# Side-chain swaps in an antibody against a Taeniidae dynein light chain

Target, dynein light chain from Taeniidae: MAFGDVRRHSTGYSGTRWPPTRVIIRITDMTEEMQKMAVNTASDALESCHKLGDIAAFIKKSFDVQLYSGWMCVVGRSFGSQVTHQIQHYIYFFIRDLAILLWKCD

Starting antibody Fv, with heavy (HC) and light (LC) chains each numbered sequentially: VH: QVQLQESGPGLVKPSETLSLTCAVSGYSISGDYILGWIRQPPGKGLEWIGSINNSEFEIYNPSLKSRVTISVDTSKNQFSLKLSSVTAADTAVYYCAGRTGSPGAFDNWGQGTLVTVSS VL: QSVLTQPPSVSAAPGQKVTISCSGSSSKSGFFAVSWYQQLPGTAPKKLIYDSSKRPSGIPDRFSGSKSGTSATLGITGLQTGDEADYYCGTLTSRPLVVFGGGTKLEIK

Modelled complex:
Amino acid sequence: MAFGDVRRHSTGYSGTRWPPTRVIIRITDMTEEMQKMAVNTASDALESCHKLGDIAAFIKKSFDVQLYSGWMCVVGRSFGSQVTHQIQHYIYFFIRDLAILLWKCD
Amino acid sequence: QVQLQESGPGLVKPSETLSLTCAVSGYSISGDYILGWIRQPPGKGLEWIGSINNSEFEIYNPSLKSRVTISVDTSKNQFSLKLSSVTAADTAVYYCAGRTGSPGAFDNWGQGTLVTVSS
Amino acid sequence: QSVLTQPPSVSAAPGQKVTISCSGSSSKSGFFAVSWYQQLPGTAPKKLIYDSSKRPSGIPDRFSGSKSGTSATLGITGLQTGDEADYYCGTLTSRPLVVFGGGTKLEIK
């Protein structure tokens, strides 16, 4: 598996195009500005952290501090999910081969 | 209703640690409350230092992150700021400000406290 | 470093109206919900506008805010001498970081 190829320098939103070429947004009800926030926070997490659990924690903590509590985050290469979320507070996206699910609980 | 008051030494020597406390009254910070520290050098604009929530999750201005720590003491209903290795560039009025409303907006501001870093 | 650009000053006579602009440096960096603050001389900032266009309780409706793309505008009508102050915009970037504009001095006269 190319699972461990979550390496820094090739991730993140460059600010030139939306979405960045290495990002695939699969499902979201967020505004575009919120989607950018999710992608950029995830990119920063990938640069700062190596373990998938630490990446998820980084994203959740950043959103909890700036956008109030109740955020949840899952990061992995393959998973199923079904969650309940507040309106306009859900995104499922990929950065390269990592799937990221971020939502705010009811 | 909610009131914030900064306190701490007004004079700090270069290379030492600036340490401030923000006392919150009229609201329990054990609720969903976000506290930010903002500073303003004399005659200049506002600079966000960092924010912390009631669960002690912190986010900092990258330009200051290596030198700053924000903490909370829910039993005293207080927040604190420590800024290490200060220089004259850290001379500013320091404000604490809270958010209970929309993201990115600070609802209640303390009156501010001037901290001078004298060489 | 201000990510947000404001004119350094604006001026107008009592009773007139002014607008103060706030521009983000890049739409790709984010320009989320905009807030505006009034800072009277020698005092702490006070929130005038949040979520780009909403007024807190106690702020008169002669203060208004709007946002389009990476630009936001504070409007003040019926200017009074007590409105002479510095005005700052603030926002969350897409990183999410809090940033303020450089401030605009409003002179009444």

All structures and outcomes described here were computed, not measured.

Round 1. Predicted binding, given tyrosine in place of LC Pro96, dropped. Proline had packed against target Met37 and Gln66. Tyrosine kept Met37 and the backbone hydrogen bond to Gln66 and reached Thr41 and Asp44, but gave up the Gln66 packing. Proline's compact, rigid ring may have suited this spot better.

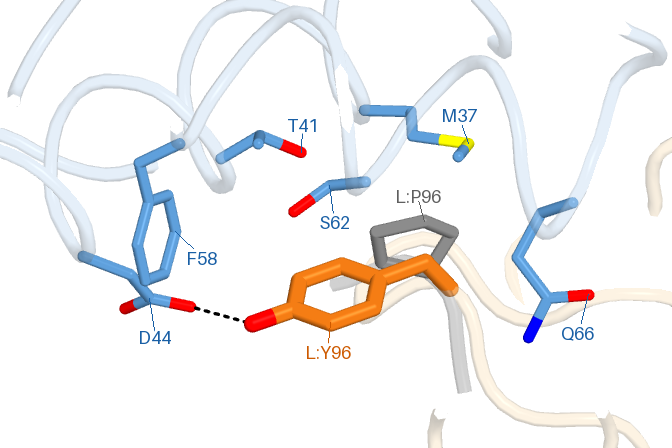
Tyrosine in place of LC Pro96 near Met37, Thr41, Asp44 and Gln66, with the old side chain gray, the new one orange and target residues blue. Here and below, any dashes link polar atoms that lie close in one sampled model; only those that persist from model to model count as bonds in the text.

Round 2. Introducing proline in place of HC Phe57 and tyrosine in place of LC Pro96 sharply lowered predicted binding. The complex could not be modelled with confidence. Since the tyrosine alone had cost less, losing the phenyl ring that lay against target Lys60, Lys61 and Asp64 probably added to the damage.

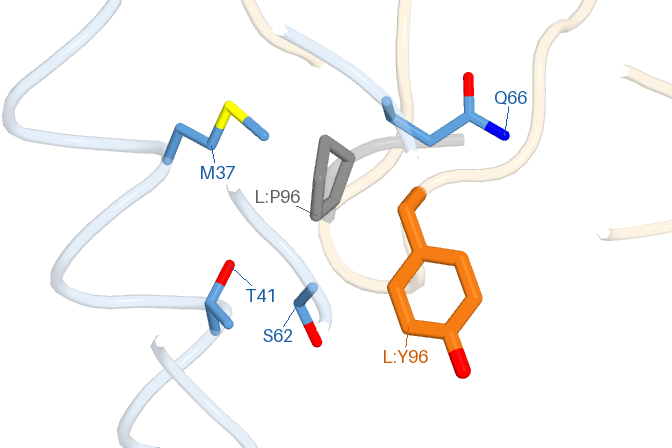
Tyrosine in place of LC Pro96, with target Met37, Thr41, Ser62 and Gln66.

Round 3. Isoleucine in place of LC Ser27, with tyrosine in place of LC Leu92, greatly weakened modelled binding. Serine had grazed target Lys36, and leucine had rested on Gln66. Both replacements were bulkier, but no reliable pose emerged to show whether either crowded the interface.

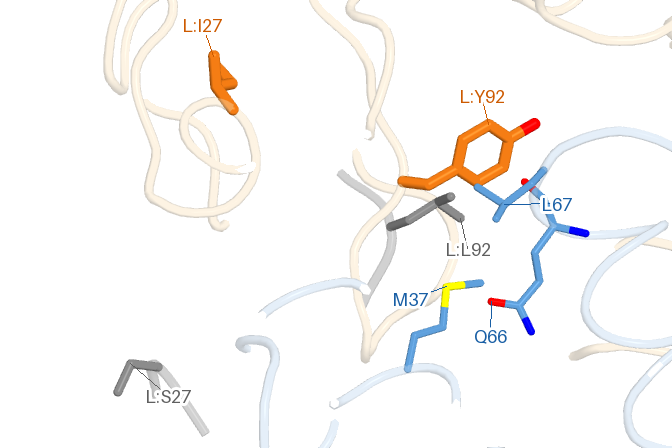
Tyrosine in place of LC Leu92 and isoleucine in place of LC Ser27, with target Met37, Gln66 and Leu67.

Round 4. The variant with glycine in place of LC Ser94 and threonine in place of LC Arg95 was predicted to bind more loosely than the parent sequence. Serine's packing on target Lys36 and hydrogen bond to Asn40 disappeared, as did arginine's salt bridge with Asp44. The shorter replacements only brushed this helix, and a new salt bridge from LC Lys67 to target Glu33 apparently could not compensate.

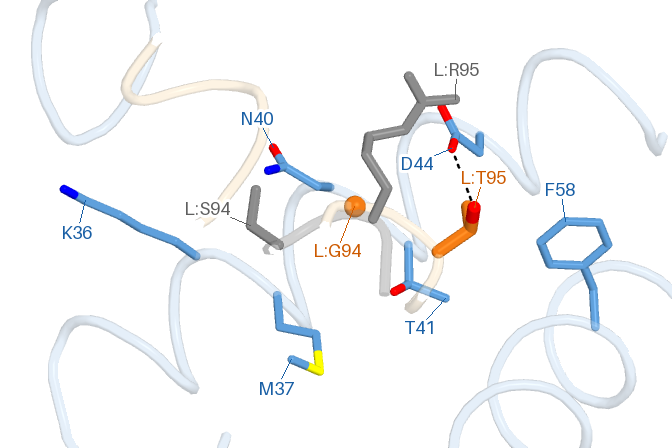
Glycine in place of LC Ser94 and threonine in place of LC Arg95, with target Lys36, Asn40 and Asp44.

Round 5. Predicted affinity with tyrosine in place of LC Phe31 was improved. Either ring made only marginal contact with target Glu33, so the added hydroxyl may have acted indirectly: HC Arg99 now packed on target Gln66, and LC Ser94 on Met37. This variant became the parent sequence.

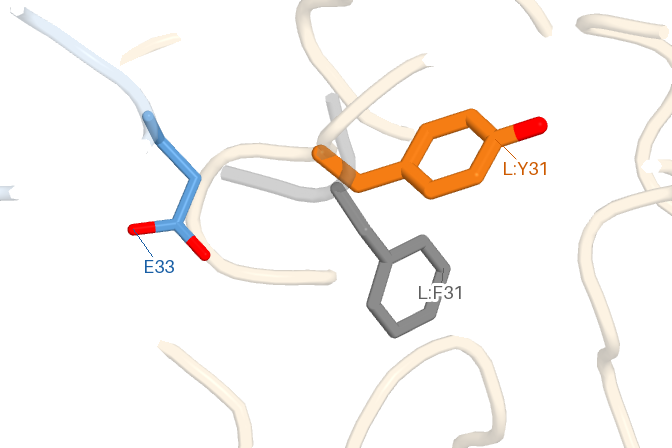
Tyrosine in place of LC Phe31, with target Glu33.

Round 6. Modelled binding, given tyrosine in place of HC Asp32, fell steeply. Aspartate had packed on target Tyr68 and hydrogen-bonded to the side chain and backbone of Ser69. Tyrosine found no lasting contact, and the antibody shifted. This target loop seemed to prefer a short hydrogen-bond acceptor to a large ring.

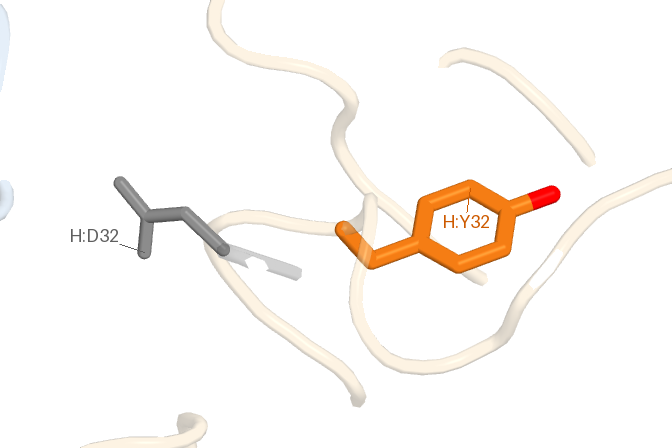
Tyrosine in place of HC Asp32, with the old binder overlaid on the new pose and no target residue near enough to draw.

Round 7. Introducing alanine in place of HC Gly101 left predicted binding about level. Both residues hydrogen-bonded to target Tyr68 through their backbone, which needs no particular side chain, and gains and losses elsewhere seemed to cancel. The parent sequence kept glycine.

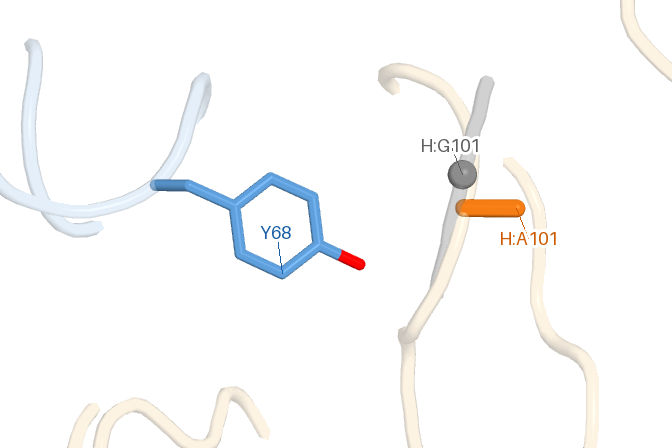
Alanine in place of HC Gly101, with target Tyr68.

Round 8. Arginine in place of LC Ser94 weakened predicted binding severely. Serine had fitted against target Lys36 and Met37 while hydrogen-bonding to Asn40. Arginine instead packed on Asn40 and made backbone hydrogen bonds with Thr41 as the pose moved. The long side chain probably could not occupy serine's niche.

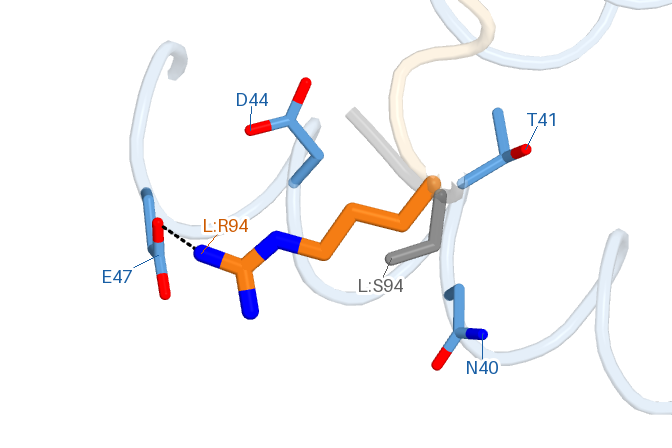
Arginine in place of LC Ser94 near target Asn40, Thr41 and Asp44, with the old binder overlaid on the new pose.

Round 9. The variant with glutamine in place of HC Phe57 was expected to bind far more loosely. Phenylalanine had covered target Lys61 and Asp64; glutamine hydrogen-bonded to Asp64 but left Lys61. The antibody moved, and LC Ser94 came away from target Lys36 and Met37. A flexible amide seemed a poor substitute for a broad nonpolar face.

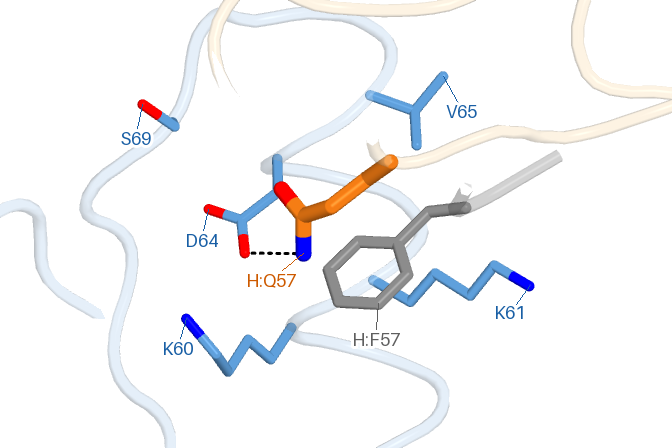
Glutamine in place of HC Phe57, with target Lys60, Lys61, Asp64 and Val65.

Round 10. Computed affinity with asparagine in place of LC Lys28 was improved. Lysine had touched target Tyr13, Gly15 and Thr16, with a backbone hydrogen bond to Tyr13, whereas asparagine held no steady contact. These losses did not explain the gain, but suggested that this stretch of the target was dispensable. The swap joined the parent sequence.

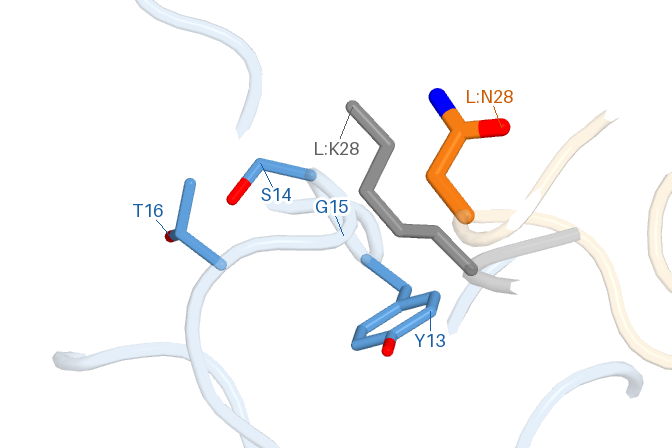
Asparagine in place of LC Lys28, with target Tyr13, Ser14, Gly15 and Thr16.

Round 11. Predicted binding, given phenylalanine in place of LC Leu92 and isoleucine in place of LC Ser94, dropped sharply. Position 92 moved from target Gln66 and Leu67 to Met37. Position 94 packed on Asn40 and Thr41 but no longer hydrogen-bonded to Asn40. The added bulk may have driven the accompanying shift in pose, though the swaps' effects could not be separated.

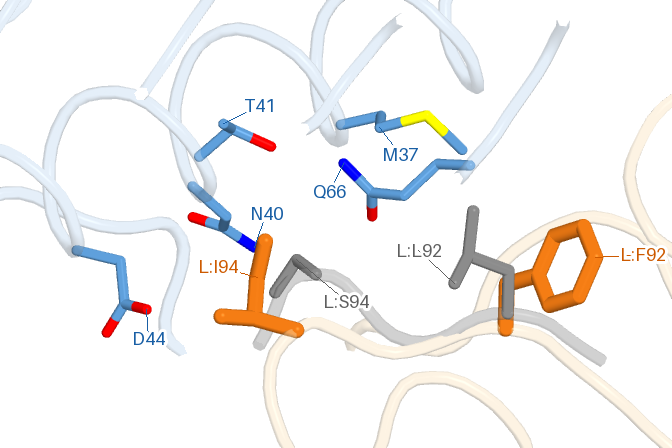
Phenylalanine in place of LC Leu92 and isoleucine in place of LC Ser94 near target Met37, Asn40, Thr41 and Gln66, with the old binder overlaid on the new pose.

Round 12. Introducing valine in place of HC Ile34 and alanine in place of LC Leu97 raised predicted binding. Isoleucine had packed on target Val65, Gln66 and Tyr68, while valine just reached Val65. Position 97 skimmed Gln66 before and after. HC Phe57 left target Asp64 and gained Phe58, Ser62 and Val65, so the paired trimming may have let its ring seat better. Both swaps were carried forward.

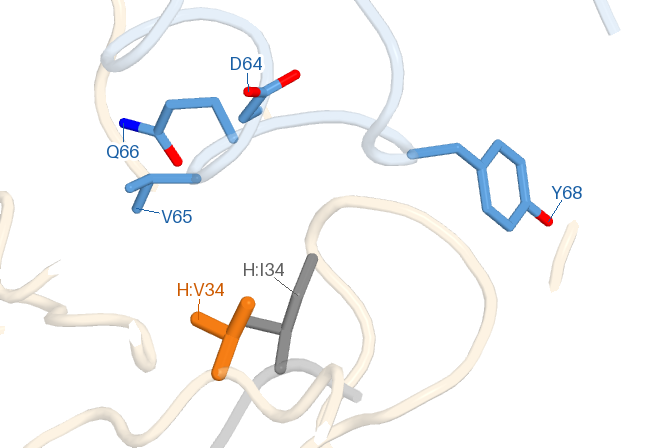
Valine in place of HC Ile34, with target Val65, Gln66 and Tyr68.

Round 13. Phenylalanine in place of HC Arg99, with tryptophan in place of LC Phe32, greatly weakened modelled binding. Position 99 exchanged a hydrogen bond to the backbone of target Val65, which a phenyl ring cannot make, for packing on Tyr68. Tryptophan kept target Glu33 but lost Met34, Met37 and Leu67, the nonpolar patch that Phe32 had covered. Either loss could have been responsible.

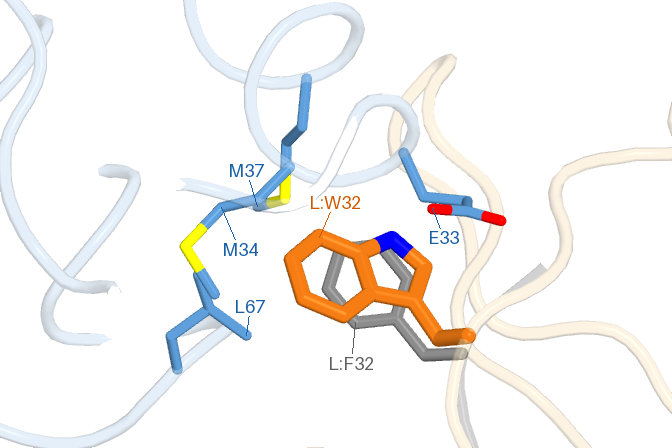
Tryptophan in place of LC Phe32, with target Glu33, Met34, Met37 and Leu67.

Round 14. The variant with leucine in place of LC Tyr31 was predicted to bind more loosely. Only a faint contact with target Glu33 was lost, too little to explain the result. Tyrosine had now outperformed both phenylalanine and leucine, suggesting that a polar ring suited this edge of the interface.

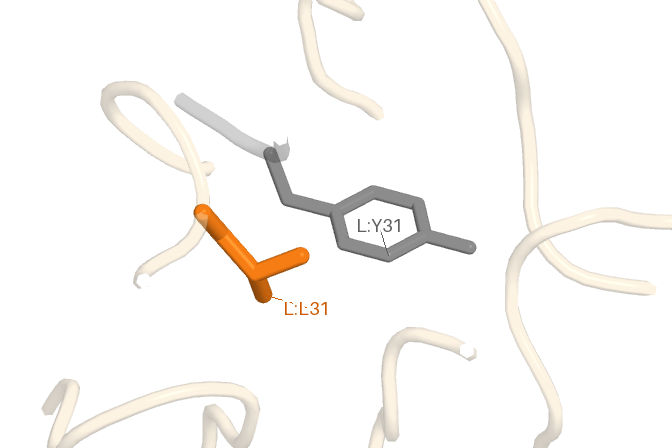
Leucine in place of LC Tyr31, with no target residue near enough to draw.

Round 15. Predicted affinity with proline in place of HC Gly101 was compromised. Glycine had only grazed target Tyr68 in this parent sequence, whereas proline packed on it and made a backbone hydrogen bond. The added contacts did not account for the decline. Since alanine had been tolerated earlier, proline may have restricted the loop's backbone too much.

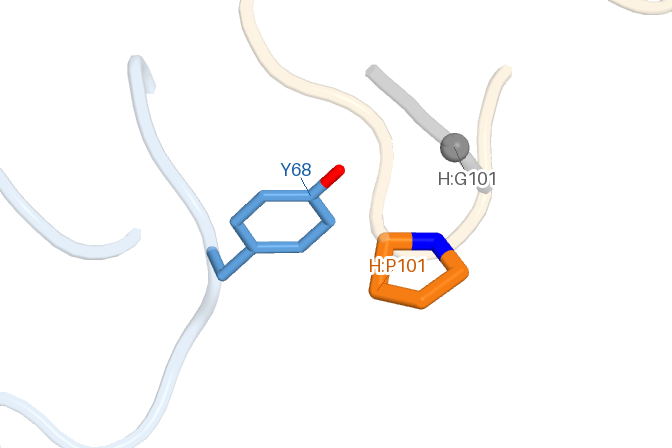
Proline in place of HC Gly101, with target Tyr68.

The best design came from round 12 and carried HC Val34 with LC Asn28, Tyr31 and Ala97. Its interface was confidently modelled, and its predicted binding was far better than at the start.

Final sequence: VH: QVQLQESGPGLVKPSETLSLTCAVSGYSISGDYVLGWIRQPPGKGLEWIGSINNSEFEIYNPSLKSRVTISVDTSKNQFSLKLSSVTAADTAVYYCAGRTGSPGAFDNWGQGTLVTVSS VL: QSVLTQPPSVSAAPGQKVTISCSGSSSNSGYFAVSWYQQLPGTAPKKLIYDSSKRPSGIPDRFSGSKSGTSATLGITGLQTGDEADYYCGTLTSRPAVVFGGGTKLEIK

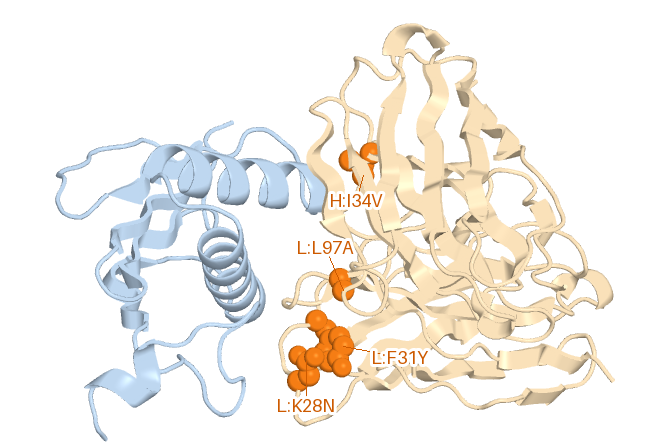
The final complex, with the target pale blue, the binder pale orange and side chains that differ from the start as orange spheres.

Against this target, the predictions favored nonpolar packing on its helices, flanked by specific polar contacts. HC Phe57 supplied an aromatic face for target Phe58, Lys61, Ser62 and Val65, with HC Ile59 alongside. LC Phe32 covered target Met34, Met37 and Leu67, LC Leu92 and the compact LC Pro96 met Gln66, and HC Pro103 lay on Leu67 and Tyr68.

The favored polar partners were a small hydroxyl at LC Ser94 near target Lys36 and Asn40, a positive charge at LC Arg95 for Asp44, a donor at HC Arg99 for the Val65 backbone, and a short acceptor at HC Asp32 for Ser69. Support for LC Phe32, Leu92 and Arg95 and for HC Arg99 came from paired swaps, and HC Ile59 and Pro103 were never varied.

The predicted gains came from residues that ended up touching the target lightly or not at all: tyrosine at LC 31, asparagine at LC 28, and smaller side chains at HC 34 and LC 97 together. The predictions argued against extra bulk at HC 32, LC 94 or LC 96, against removing the aromatic ring at HC 57, and against proline at HC 101, even where such swaps brought new contacts.